Client: The target is Group-specific protein, from Bacillales.

Target sequence: MKKLLFSDSEKFSQSFGYSTWNELMDNSFHIFLIPPDAEWFATQLPNKNWAVWNDEGHSPFEYKEFMKWEEAIRYVRDIFEKNNYPVENWDPEGFEQQDDCYSQEPDKNKRIVD

Starting binder sequence: SEEERDREERRQIEELAAELRRIIREIKRENPGASKEKLLHLARAEALRLLADHSGGFSDENRRLLFERMRAVIEEELR

Consultant: All the structures and outcomes here come from computed predictions, not from measurements.

Client: What does the binder mutation F67K do?

Consultant: It is predicted to stabilize the complex greatly. In helix 3, the phenylalanine lies against two acidic target residues, D37 and D55. Lysine still touches D37, and adds a salt bridge to D55 and a hydrogen bond to its backbone. A positive charge probably suits this acidic patch better than an aromatic ring. Elsewhere, binder H41 and R44 gain contacts, while binder R71 loses its salt bridge to D37. This mutant becomes the current lead.

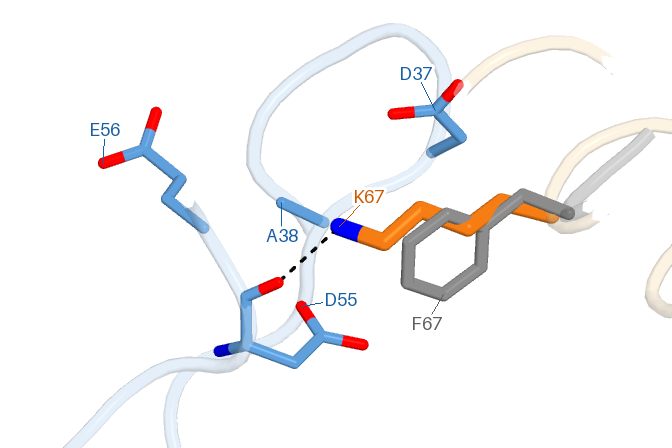
F67K near target D37, A38, D55 and E56, with the old side chain in gray, the new one in orange and target residues in blue. Only one of the repeated predictions is pictured each time, with dashes for its possible hydrogen bonds; the text follows the consensus of the predictions, so the two can differ.

Client: What about D53Q, in helix 2?

Consultant: Predicted affinity falls sharply. The aspartate hydrogen-bonds to the backbone of target D8 and S9, and to the S9 side chain. With glutamine, the binder cannot be placed reliably, so there are no new contacts to describe. A short carboxylate may fit this cluster of hydrogen-bond donors in a way that a longer, neutral amide cannot. D53 stays.

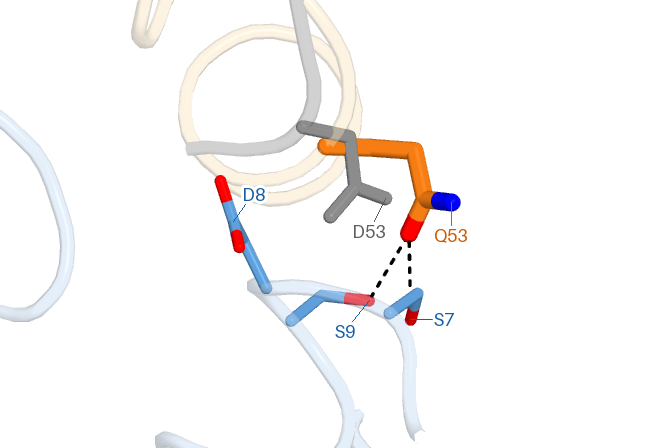
D53Q beside target S7, D8 and S9.

Client: How does L48P compare with the current lead?

Consultant: It scores far below. The leucine in helix 2 nestles among target W21, F41, W53, D55 and F61, a mostly aromatic surface. Proline keeps all of these but F61, and although some contacts form elsewhere, binder H41 loses its hold on target M25 and R111. Proline lacks the backbone NH that a helix needs and offers less side chain to bury, so both could contribute. The leucine is kept.

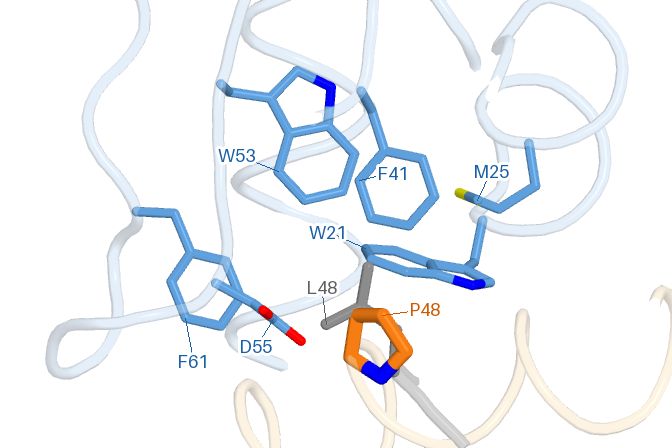
L48P among target W21, M25, F41, W53, D55 and F61.

Client: And E68R, in helix 3?

Consultant: The predicted effect is positive. The glutamate has no consistent partner on the target, whereas arginine reaches target D37 and forms a salt bridge. Binder E37 also comes into contact with target R111. The likely benefit is that a negative charge near the acidic patch gives way to a complementary one. The current lead now carries F67K and E68R.

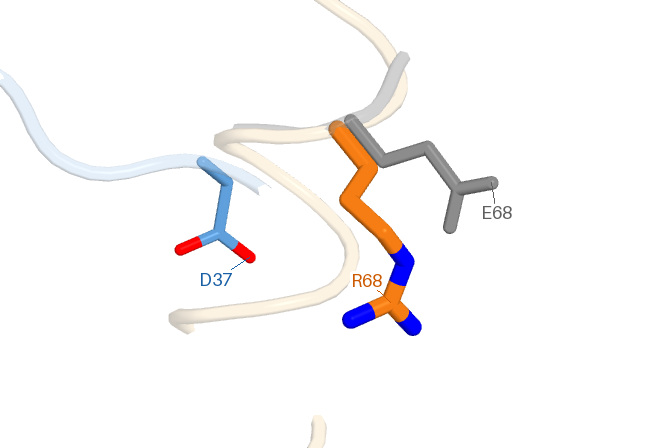
E68R beside target D37.

Client: What happens with F58W?

Consultant: Predicted affinity is essentially unchanged. This loop residue only grazes target H58, whether it is phenylalanine or tryptophan, and the contact between binder E37 and target R111 drops away. The larger ring apparently finds nothing more to cover, and the mutation is not carried forward.

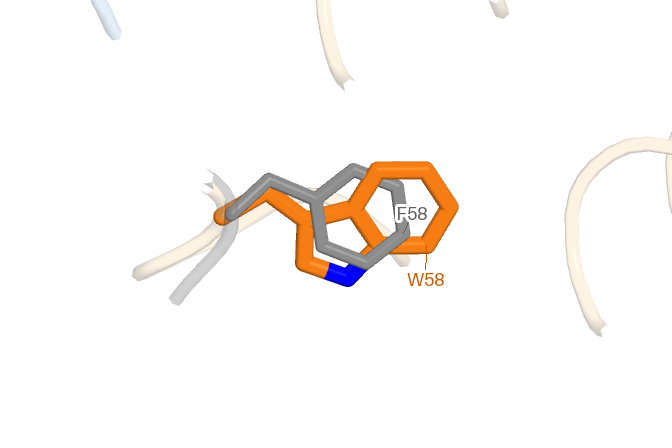
F58W, with no target residue near enough to be drawn.

Client: And G56Q, in the same loop?

Consultant: This mutant scores about level with the current lead. Glycine just brushes target H58, while glutamine rests against target D8 and hydrogen-bonds to it. Binder E37 again loses target R111. A new hydrogen bond need not bring a net gain, perhaps because it has to pay for displacing water and ordering a flexible side chain. G56 remains.

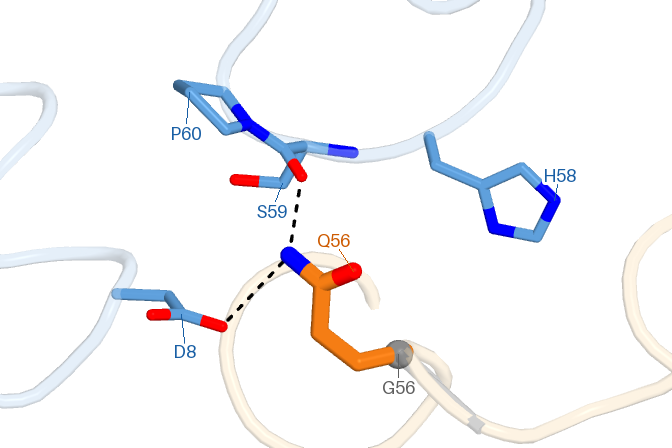
G56Q near target D8, H58, S59 and P60.

Client: What does R49G do in helix 2?

Consultant: Predicted affinity decreases. The arginine lies against target W21, whereas glycine makes only glancing contact with target S9 and W21. A new salt bridge from binder R44 to target E39 does not make up the difference. Lost packing is a plausible cause, as is glycine's tendency to loosen a helix. The current lead keeps R49.

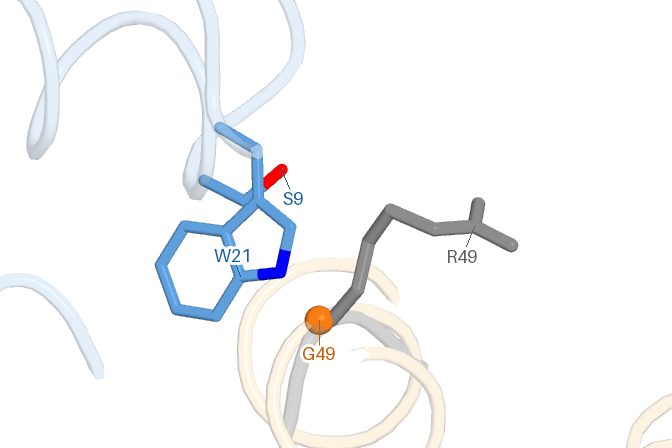
R49G beside target S9 and W21.

Client: How does K67L fare?

Consultant: It is predicted to destabilize the complex severely. In the current lead, the lysine forms salt bridges with target D37 and D55 and hydrogen-bonds to the D55 backbone. Leucine hardly reaches either residue. Taken with the starting phenylalanine, this suggests that a hydrophobic side chain is a poor match for these carboxylates. Lysine stays.

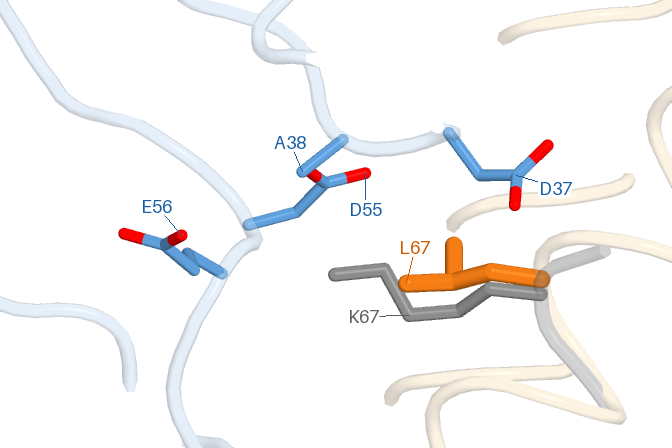
K67L near target D37, A38, D55 and E56.

Client: What about A52I, in helix 2?

Consultant: Predicted affinity rises substantially. Alanine touches only target S9, but isoleucine spreads across target D8, S9, F12, W21, S59 and F61. It appears to fill a partly aromatic hollow that a methyl group leaves mostly empty, although binder L48 loses contact with target M25. A52I joins F67K and E68R in the current lead.

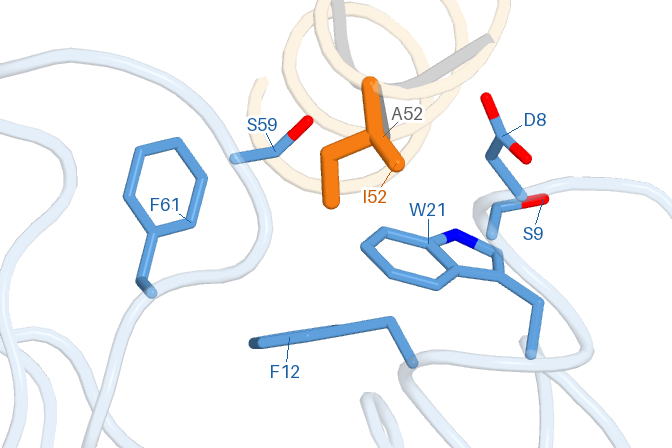
A52I among target D8, S9, F12, W21, S59 and F61.

Client: What is the outcome for K67H?

Consultant: The predicted effect is negative. Histidine preserves the contact with target D37 and the hydrogen bond to its backbone, but gives up the salt bridge and backbone hydrogen bond with target D55. Binder R44 and R71 pick up contacts without offsetting the loss. Being shorter and mostly neutral, histidine probably does only part of lysine's job, and K67 is retained.

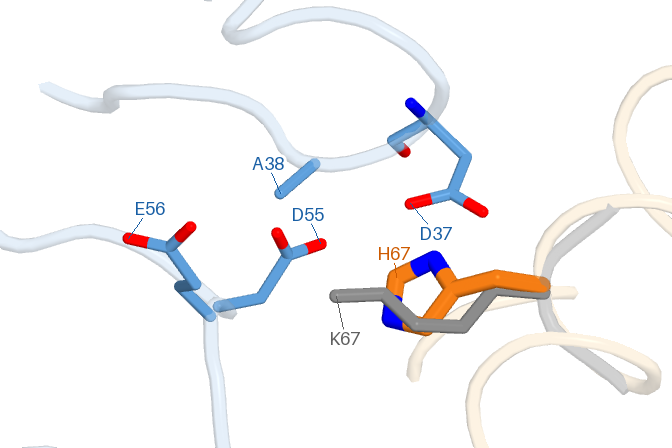
K67H alongside target D37, A38, D55 and E56.

Client: And H41W, earlier in helix 2?

Consultant: It scores below the current lead. The histidine hydrogen-bonds to target E93 and the backbone of target M25, and lies against E93 and R111. Tryptophan keeps a bond to E93 and leans on target M25 and V113, but loses the backbone bond and the R111 contact. Several other contacts are reshuffled too. The compact histidine, with two ring nitrogens, may bridge this polar site better, and it stays.

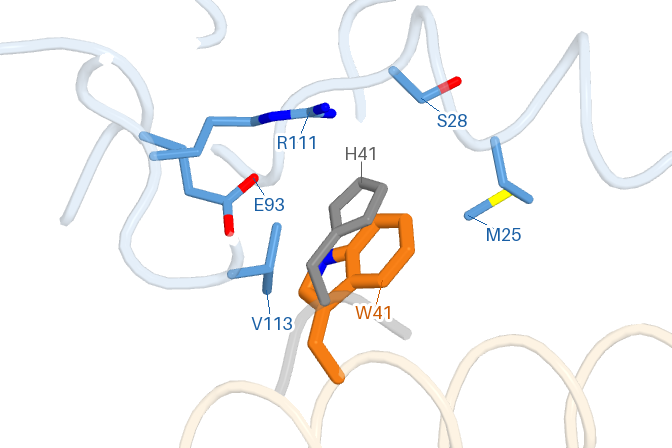
H41W among target M25, S28, E93, R111 and V113.

Client: What does L51F do?

Consultant: The predicted effect is neutral. In helix 2, leucine only skims target D55, while phenylalanine reaches target F61. Meanwhile, binder K67 loses its hydrogen bond to the backbone of target D37. The two changes may cancel, or both may be minor. The current lead is unchanged.

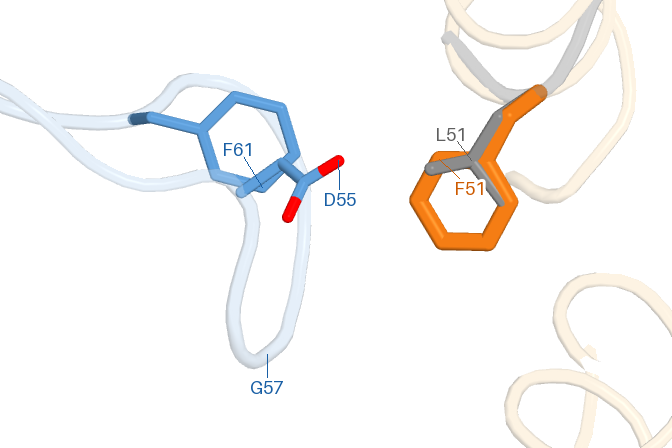
L51F near target D55, G57 and F61.

Client: How about D53Y?

Consultant: Predicted affinity decreases steeply. Tyrosine rests on target L5 but makes none of aspartate's hydrogen bonds to target D8 and S9. Binder K67 also loses its bond to the target D37 backbone. Since glutamine is very costly here too, the site seems to call for a small, negatively charged hydrogen-bond acceptor. D53 is kept.

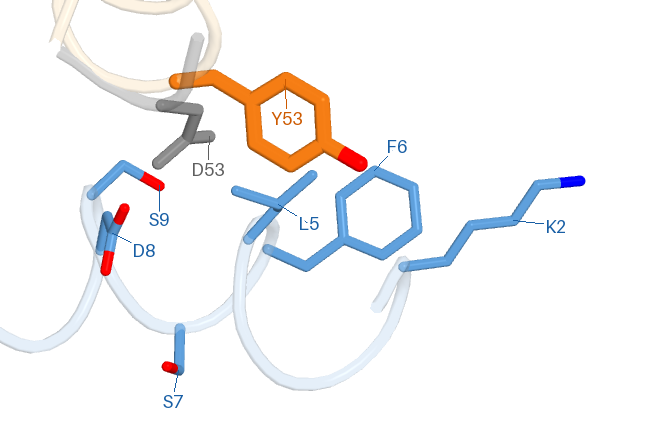
D53Y near target K2, L5, F6, S7, D8 and S9.

Client: What happens with R63I, in helix 3?

Consultant: Predicted affinity holds about steady. Arginine contacts target G57 and H58 and hydrogen-bonds to the G57 backbone, while isoleucine keeps only the H58 contact. Binder L48 regains target M25, and binder K67 loses its bond to the target D37 backbone. The arginine's hydrogen bond looks dispensable, but the mutation brings no gain and is left out.

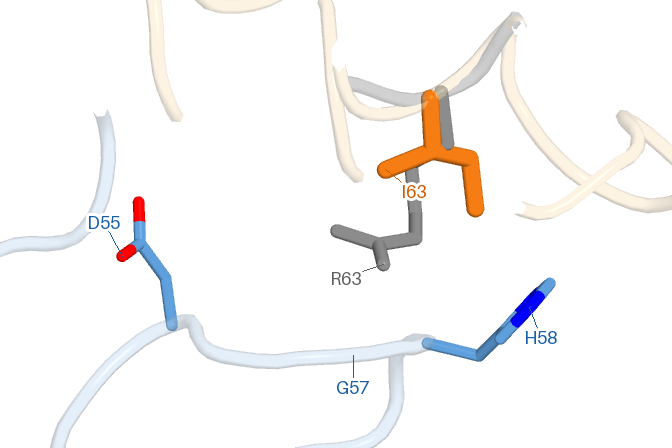
R63I beside target D55, G57 and H58.

Client: And S35Q, in the loop before helix 2?

Consultant: It scores on a par with the current lead. Serine hydrogen-bonds to the backbone of target R111 and touches target D114. Glutamine gives up that bond and lies along target V113 and D114. This looks like an even exchange at the end of the target chain, and S35 remains.

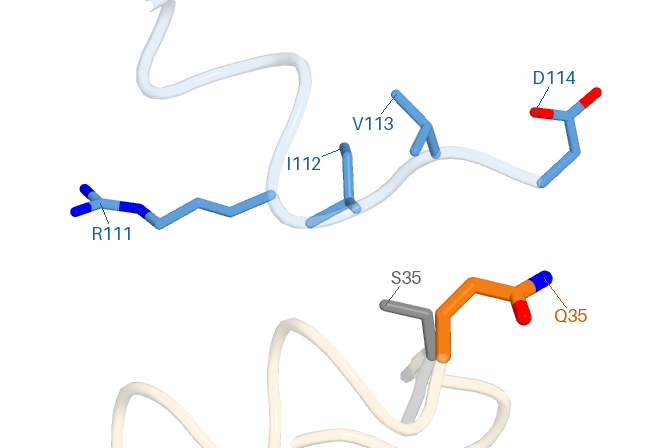
S35Q near target R111, I112, V113 and D114.

Client: How does I52R compare?

Consultant: It is predicted to destabilize the complex greatly. The binder adopts a different pose, and residue 52 leaves the hollow by target F12, W21 and F61. Arginine instead contacts target M25 and R111, forming a salt bridge with target E93 while sitting close to the like charge of R111. The original site probably cannot accommodate a long, charged side chain. Isoleucine stays.

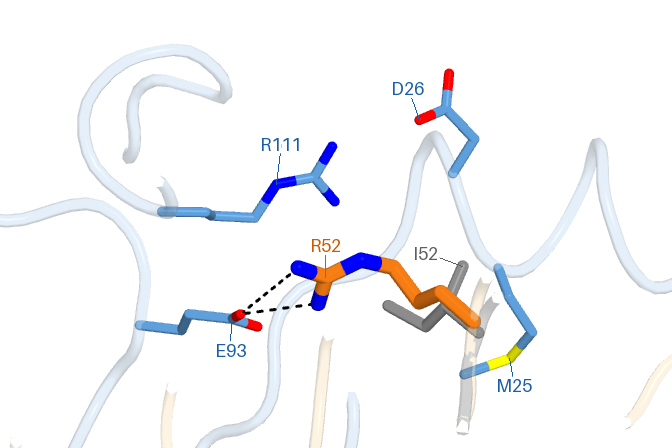
I52R near target M25, D26, E93 and R111, with the old binder laid onto the new pose.

Client: What about R63Q?

Consultant: There is little change in predicted affinity. Glutamine trades arginine's bond to the target G57 backbone for one to target H58. Binder K67 also rearranges, losing its salt bridge to target D55 and its bond to the D37 backbone, while touching D55 and bonding to the G57 backbone. Position 63 seems tolerant, and the lysine appears to have more than one way to engage its patch. R63 is retained.

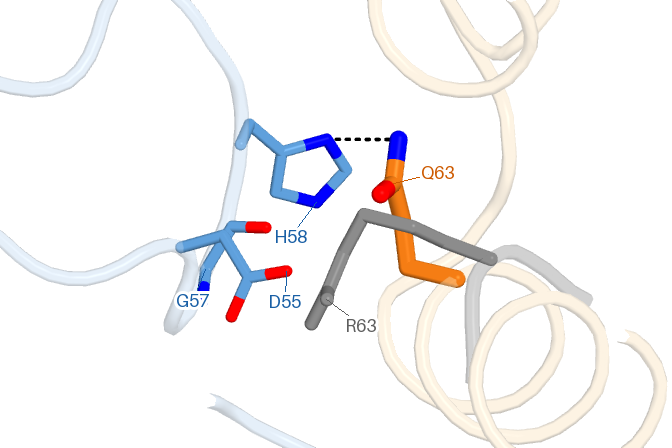
R63Q alongside target D55, G57 and H58.

Client: And K38R, in helix 2?

Consultant: This mutant scores about the same as the current lead. Both side chains rest on target I112. With arginine there is also a backbone-to-backbone hydrogen bond with target R111, and binder R44 gains a bond to target H30. The contacts do not explain why these additions bring no benefit. K38 stays.

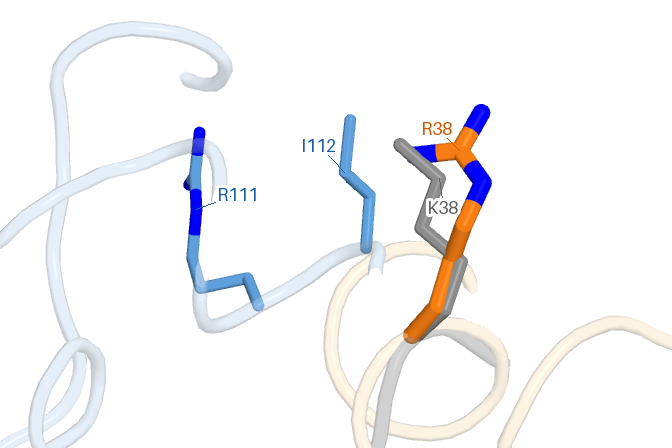
K38R beside target R111 and I112.

Client: Which design is best overall?

Consultant: The one combining A52I, F67K and E68R. It scores far above the starting binder, and its interface is predicted with confidence.

Its sequence is: SEEERDREERRQIEELAAELRRIIREIKRENPGASKEKLLHLARAEALRLLIDHSGGFSDENRRLLKRRMRAVIEEELR

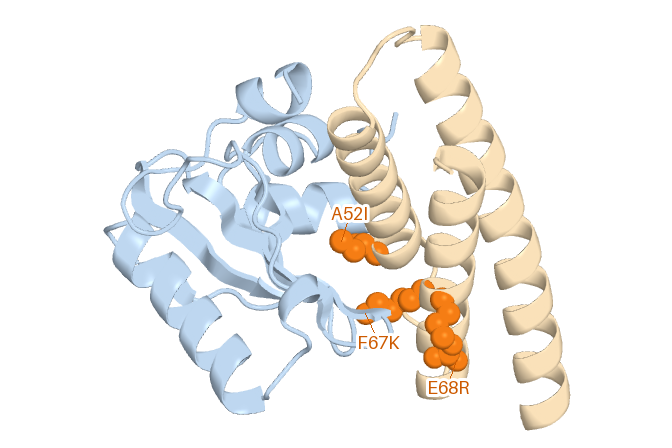
The whole final complex, with the target in pale blue, the binder in pale orange and the side chains that differ from the start as orange spheres.

Client: So what does this target want from a binder?

Consultant: The predictions favor a hydrophobic center on helix 2, with polar anchors around it. Binder L48 covers target W21, F41 and W53, and binder I52 fills the space by target F12, W21 and F61, with binder R49 also resting on W21. Next to these, position 53 is best as aspartate, hydrogen-bonding to target D8 and S9. At position 41, histidine links target M25 and E93. On helix 3, the predictions favor long, positive side chains, with K67 facing target D37 and D55, and R68 pairing with D37.

They disfavor proline at binder position 48, glycine at 49, a tiny side chain or arginine at 52, longer neutral residues at 53, tryptophan at 41, and hydrophobic residues or histidine at 67. The mutations tried at 35, 38, 51, 56, 58 and 63 make little difference, even when they add a contact. Predicted affinity gains most from filling the aromatic hollow and matching the acidic patch with positive charge.